# Minibinder variants against a Treponema pedis nuclease domain protein

The target is a PD-(D/E)XK nuclease domain-containing protein from Treponema pedis, possibly a single domain of it. The site is a largely helical surface, hydrophobic at its centre and bordered by arginines. The binder has 91 residues. All structures and binding changes described here are computed predictions, not experimental observations.

Target sequence: MPEYLSKKAVGEFFVGRFVEDIESGNVEEFMRRLTAVISGLPYSCADKTNSEMRERDYHIALYLVFTLMGQYTQTEVHSLKGRADCIVETEESVYVFEIKLLEKGSAEEALEQIKERGYGEKYRAKNKSIKLIGVAFDEKKENLGEWKMESA

Starting binder: QKLYDVLKDLGKKFGFSEEDVDEGLEKFERLLESYVENGEDEEEFAEEANEELAKIKSKNVKFIFSLLVILFAGATENFENFLYKKKKKKN

Predicted complex (target, then binder):
Amino acid sequence: MPEYLSKKAVGEFFVGRFVEDIESGNVEEFMRRLTAVISGLPYSCADKTNSEMRERDYHIALYLVFTLMGQYTQTEVHSLKGRADCIVETEESVYVFEIKLLEKGSAEEALEQIKERGYGEKYRAKNKSIKLIGVAFDEKKENLGEWKMESA
Amino acid sequence: QKLYDVLKDLGKKFGFSEEDVDEGLEKFERLLESYVENGEDEEEFAEEANEELAKIKSKNVKFIFSLLVILFAGATENFENFLYKKKKKKN
């Protein structure tokens, strides 16, 4: 087994569970795993009250996860102030996430904003189901909070 | 090398120096090589990761190294029990 974990294989090992979760439609496990990554993040700034530096930490983690997933499926990551907008295309479905990262708002409000922005419209021609996922931020946990999924 | 390319892009996007990215990745790769070569279990990997983390002085290098360790640990089924070990077993 030591040779199985060569440097090349490490990249595949890193996000394979994320890819497996989303390709099988297991959004619950995908979100649990994503939340666990966020919960382990150290602070990049000594001043723990600096919310802009902590927001950057969240963006970095999401960027890494989704970008590495993009080597095995198609992804987009948009790092915006107060949120991340992420898209994962699987063979069967397109998942469109709005992830609040200190921007106030409920999971329901995030779903409405995905619809208003029209992110999923360019994927309608691909004959795939479109799943919209709004993710609120839980300030007490300093982590992802409730999320809601809606078929579009 | 795909991981290296992604980390370089990450560094450019979020303002980490190339040197910090290189150092963080090198330290993680040495940790992983030790894990593979010595046939370590997850507990041994976590102990070595925490020991190496304690030696790192640069916050940027520490953050990059930690993120790689966390993501690697998250690829196992024991992510919640493995990462940074719950303190109830601390000496």

Binder helices 1, 2 and 4 initially cover target F13, F14, V37, I60, Y63, L64 and L68. Mutations always refer to the binder, and each variant is built on and compared with the best design so far.

## The central hydrophobic surface

With L3D/F14R/L71R/E77M, the variant is predicted to fall far behind the starting design. Binder L3 and L71 originally rest on target F14, binder F14 lies against target H59, I60 and Y63, and binder E77 forms a salt bridge with target R17. The variant has no reliable placement, plausibly because charges are costly to bury on a nonpolar surface.

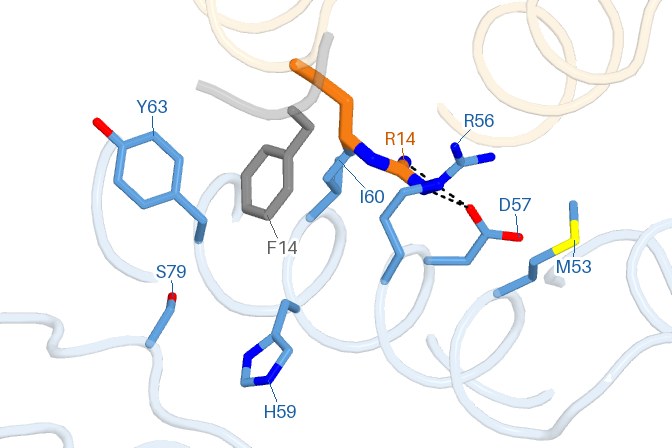
F14R near target R56, H59, I60 and Y63, with the old side chain gray, the new one orange and target residues blue. Dashes in these pictures mark polar contacts in a single prediction; the discussion ignores those that don't recur across predictions.

Once F14D/L32S/L67Q/L83R is introduced, the predicted interaction is severely undermined. Polar groups replace binder F14, L32 (on target V10) and L67 (on target A61 and L64), while binder L83 has no stable contact to lose. No convincing complex emerges, probably because so much hydrophobic surface is gone.

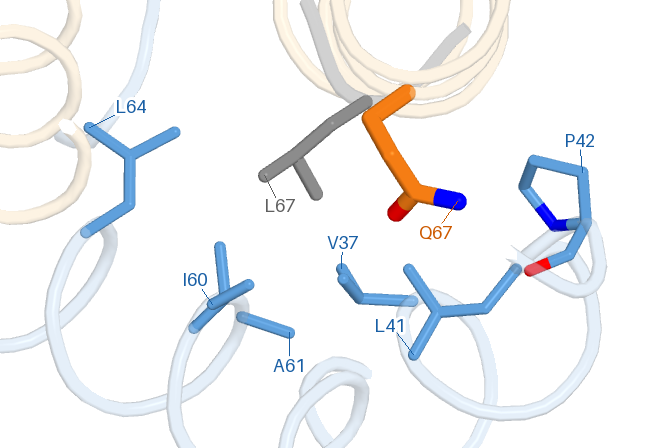
L67Q, laid onto the earlier design's pose, near target L41, A61 and L64.

For F14H/L32F, the predicted binding outlook is negative. The histidine keeps the backbone hydrogen bond to target R56 and packs against R56 and I60, but gives up H59 and Y63. Binder F32 also loses the leucine's contact with target V10, so either mutation could be responsible.

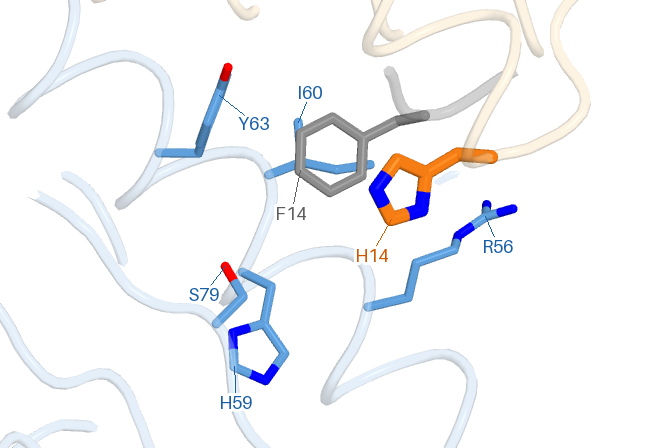
F14H beside target R56, H59, I60 and Y63.

## Helix 1 and its neighbours

L3H/V36A is computed as a loss. Binder H3 meets target G11 instead of F14 and L68, and the alanine only grazes target L5, where the valine covered P2 and L5. The binder shifts, and its A75 loses a backbone hydrogen bond to target R17. The original aliphatic residues may help hold it in position.

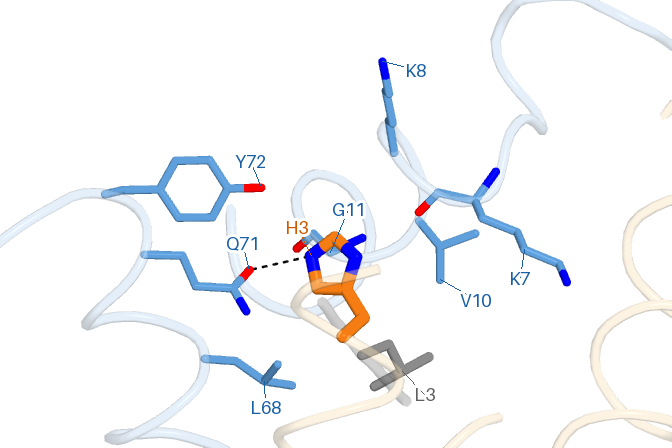
L3H near target G11, L68 and Q71.

The V6Q/Y35A variant's modelled grip is far looser than before. Binder V6 normally sits against target T67 and L68, where a longer, polar glutamine may fit poorly. Binder Y35 has no persistent target contact but could support the fold. The variant's position is too uncertain to separate these explanations.

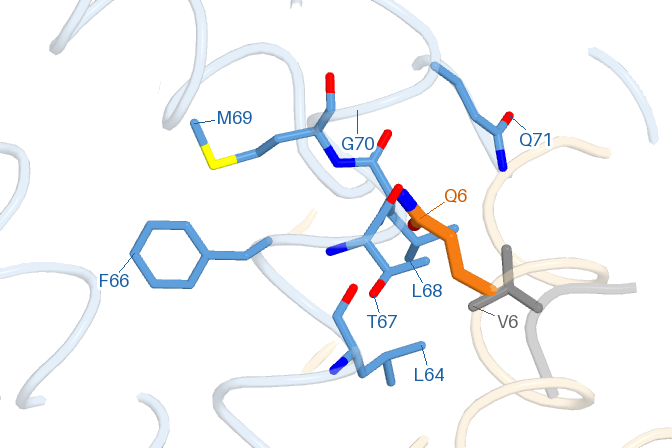
V6Q, laid onto the earlier design's pose, near target L64, T67 and L68.

If K13L/E77M is adopted, the starting design is expected to remain the better binder. Leucine packs on target Y63 as the lysine did, but methionine cannot replace the salt bridge to target R17. That lost charge pair is a plausible cause, although binder F63 also leaves target S44.

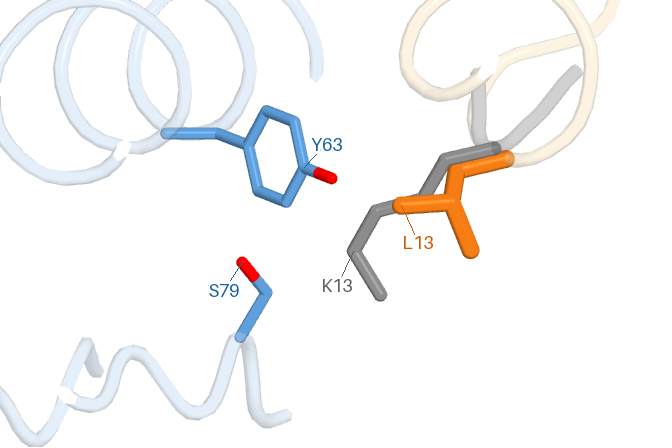
K13L beside target Y63.

Once L10F/L71K is made, the predicted interaction is greatly weakened. Binder L10 fits against target I60, Y63 and L64, and binder L71 against target F14, V37 and L64. A bulky ring may crowd the first position and a charge may be poorly tolerated at the second; the variant finds no dependable binding arrangement.

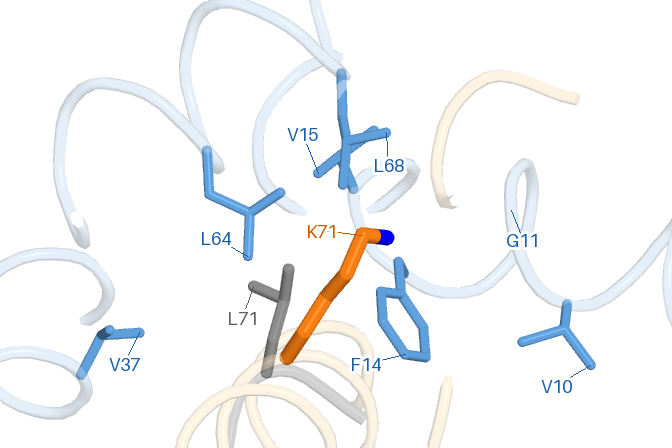
L71K, laid onto the earlier design's pose, near target F14, V37 and L64.

## Helix 4 and the surrounding packing

The computed outlook for V6I/E29Q/Y35L/F63Y is unfavourable. Binder I6 additionally reaches target Q71, while Q29 and L35 make no lasting contact. Binder Y63 keeps target D57 and I60 but trades L41, P42 and S44 for C45. The binder moves and loses backbone hydrogen bonds to target R33 and R56, suggesting that the larger side chains disturb its seating.

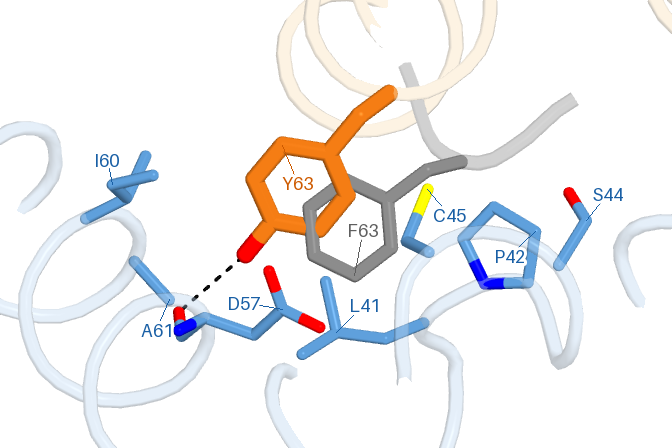
F63Y among target L41, P42, C45, D57 and I60.

For L32G/F72I, the predicted verdict is a loss. Glycine abandons target V10, and isoleucine only brushes the surface where binder F72 packed on target F13 and F14. The pose changes, pulling binder L3 off target F14 and L68. Reduced packing is a likely cause, and glycine may also destabilize helix 2.

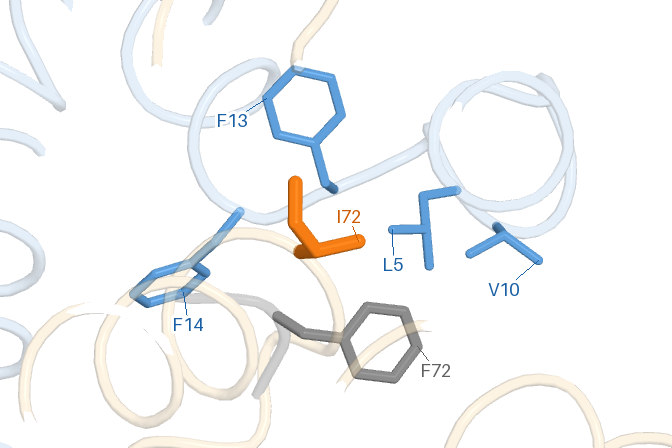
F72I near target V10, F13 and F14.

The L10I/G74A variant's predicted grip is tighter than before, and it becomes the best design so far. Isoleucine retains target I60, Y63 and L64, while alanine lightly touches target R33 and V37 in place of the glycine's backbone hydrogen bond. Binder V6 gains target L64 and binder D9 gains target Y63, though binder L3 leaves target F14. Helix 1 may sit better, or alanine may stabilize helix 4.

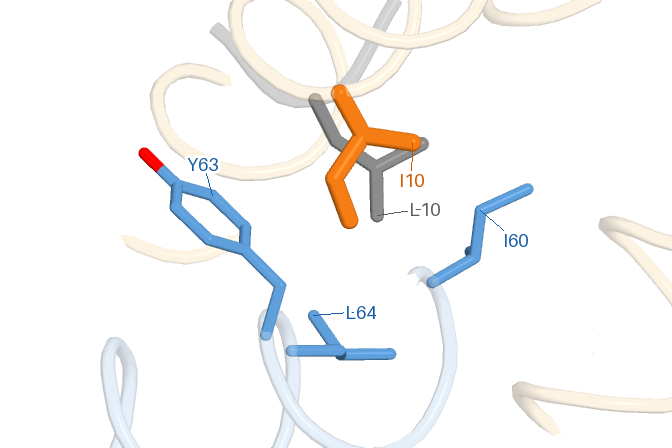
L10I against target I60, Y63 and L64.

With E29M/L32F/S66R/I70A, the best design so far is predicted to be outperformed, and all these mutations are carried forward. Binder M29 exchanges a salt bridge with target K7 for packing on V10. Binder F32 reaches target V10 and F13, where the leucine had by now lost contact. Binder R66 stays on target P42, and A70 keeps target G40 but releases V37.

The pose shifts, returning binder L3 to target F14 at the cost of the backbone hydrogen bond to target R56. Better coverage of target V10 may explain the gain, but L32F also appeared in a losing variant, so its value may depend on its neighbours.

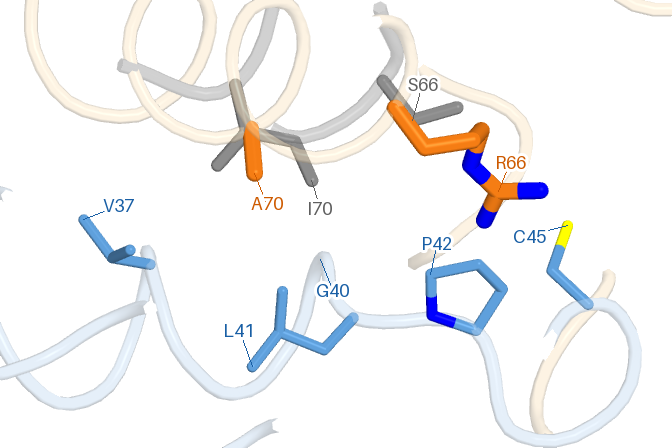
I70A and S66R near target V37, G40 and P42.

## The N terminus and the helix 4–5 region

Once K2S/K86L is added, the modelled interaction is strengthened, giving a new best design so far. Serine makes less contact with target Q71 than the lysine did, while binder Q1 gains a backbone hydrogen bond to it. Position 86 stays off the interface before and after. Other contacts both form and break, so they do not clearly explain the gain.

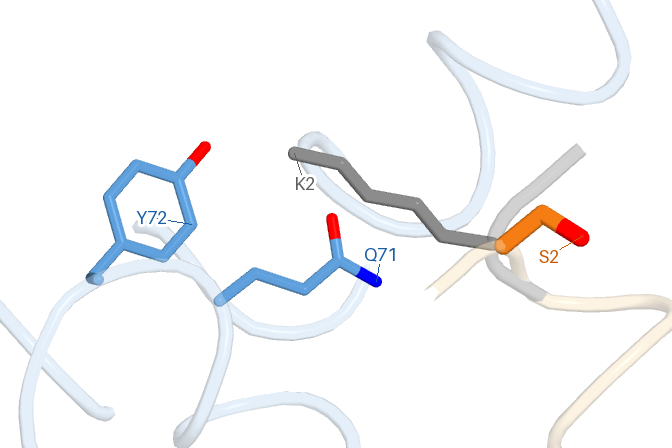
K2S near target Q71 and Y72.

For L67R/F79W, the predicted outlook is strongly negative. Arginine hydrogen-bonds to the backbone of target V37 but forfeits the leucine's packing on L41, A61 and L64. Tryptophan retains target R32 and A36 while losing E29 and R33. The new hydrogen bond probably cannot repay placing a charge among hydrophobic residues.

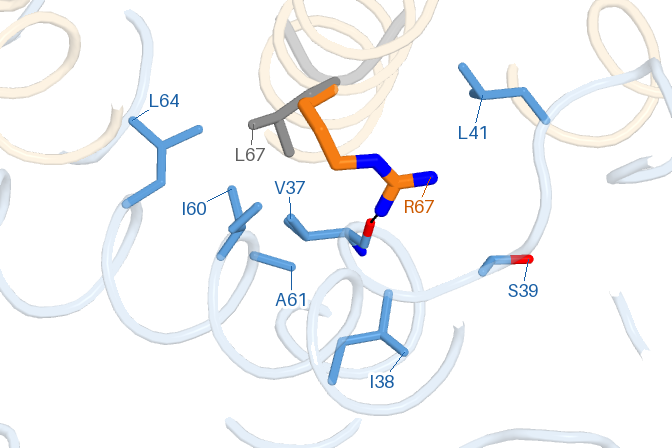
L67R among target V37, L41, A61 and L64.

E33Y/A75S is computed as roughly neutral and is not retained. Tyrosine packs on target M1 and L5, where the glutamate only skimmed S6. Serine preserves the alanine's contacts and adds a hydrogen bond to the backbone of target F13. Binder M29, however, leaves target S6 and K7, which may offset these additions.

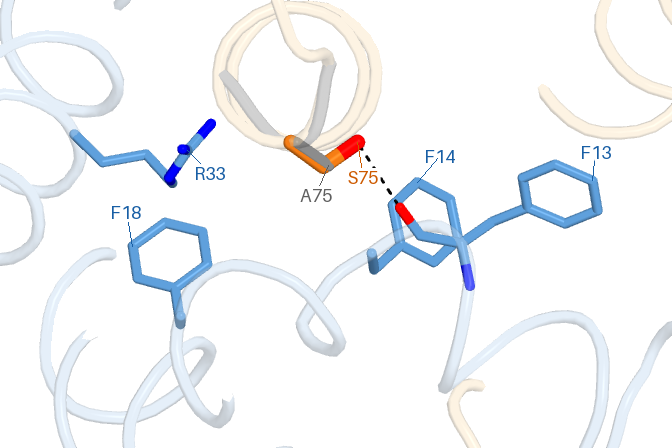
A75S near target F13, F14 and R33.

The F32Y/L71F/F79L/L83Q variant's expected grip is looser than that of the best design so far. Binder Y32 adds target F13, and binder F71 trades target F18 for V37 and V65. In helix 5, L79 keeps only target A36, and Q83 leaves that residue. Binder T76 loses its backbone hydrogen bond to target R33. Thinner packing along this edge may outweigh a salt bridge gained between binder E77 and target R17.

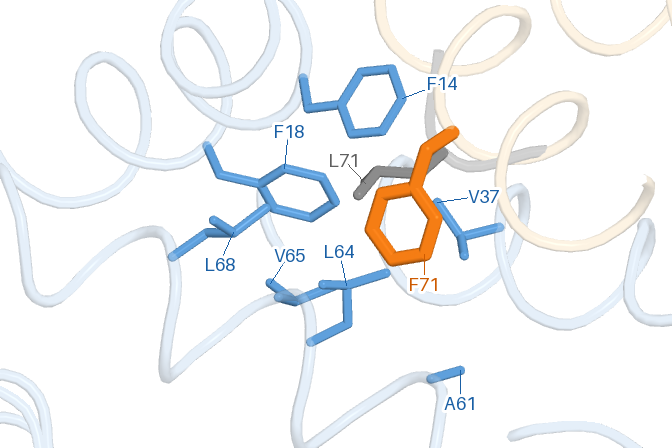
L71F among target F14, F18, V37, L64 and V65.

## Contacts around target F14, I60 and L68

If F14I/F28R/R66I/F79L is applied, the best design so far is predicted to remain by far the better binder. The variant removes aromatic rings from target R56, H59, I60 and Y63 (binder F14), from target F14 (binder F28) and from the target helix around R32 (binder F79). It also replaces the arginine on target P42. No trustworthy pose results, consistent with a need for broad aromatic packing.

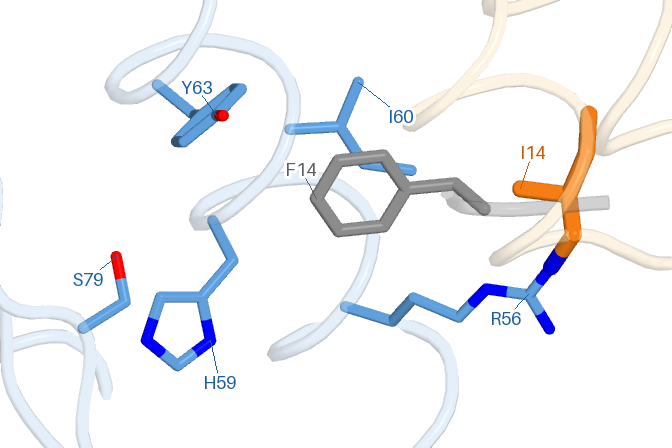
F14I near target R56, H59, I60 and Y63.

Once L3N/V6I/F32V/R66Y is made, the predicted interaction is sharply undermined. Asparagine hydrogen-bonds to target Q71 and the K8 backbone but leaves target F14. Binder I6 exchanges target L64 and T67 for Q71, V32 moves from target V10 to L5, and Y66 adds target G40. Binder I10 also loses target I60. The new polar contacts apparently cannot compensate for the disrupted hydrophobic packing.

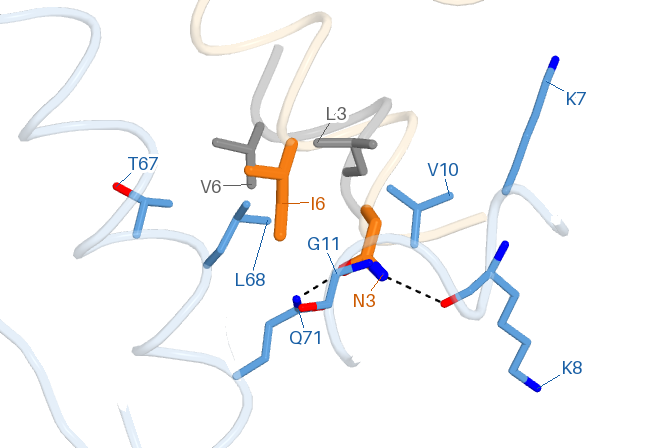
L3N and V6I near target K8, G11, L68 and Q71.

## The final design and the target's preferences

The best design overall carries K2S/L10I/E29M/L32F/S66R/I70A/G74A/K86L. It is predicted to bind far better than the starting design, with a confidently modelled interface.

Final binder: QSLYDVLKDIGKKFGFSEEDVDEGLEKFMRLFESYVENGEDEEEFAEEANEELAKIKSKNVKFIFRLLVALFAAATENFENFLYKLKKKKN

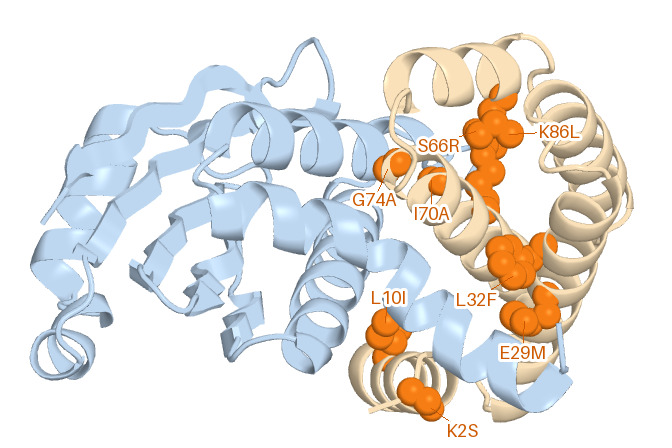
The final complex, with the target pale blue, the binder pale orange and side chains that differ from the start as orange spheres.

Because mutations come in groups, individual contributions remain inferences. The predictions favour a hydrophobic core, with binder L3, V6, I10, L67 and L71 covering target F14, L41, I60, L64 and L68. They favour phenylalanine at binder positions 14 and 63 beside target I60, at 28 and 72 on target F14, and at 79 along target E29 to A36.

Around this core, the favoured design places M29 and F32 on target V10, and small alanines at 70 and 74 against target A36 to G40. Polar contacts lie at the rim: binder Q1 with target Q71, D9 with target Y63, E80 with target R32, and the backbone of positions 74 to 76 with target R17 and R33.

The predictions argue against charged or polar side chains at binder positions 3, 6, 14, 67 and 71, against replacing the core phenylalanines, and against trading hydrophobic packing for extra hydrogen bonds.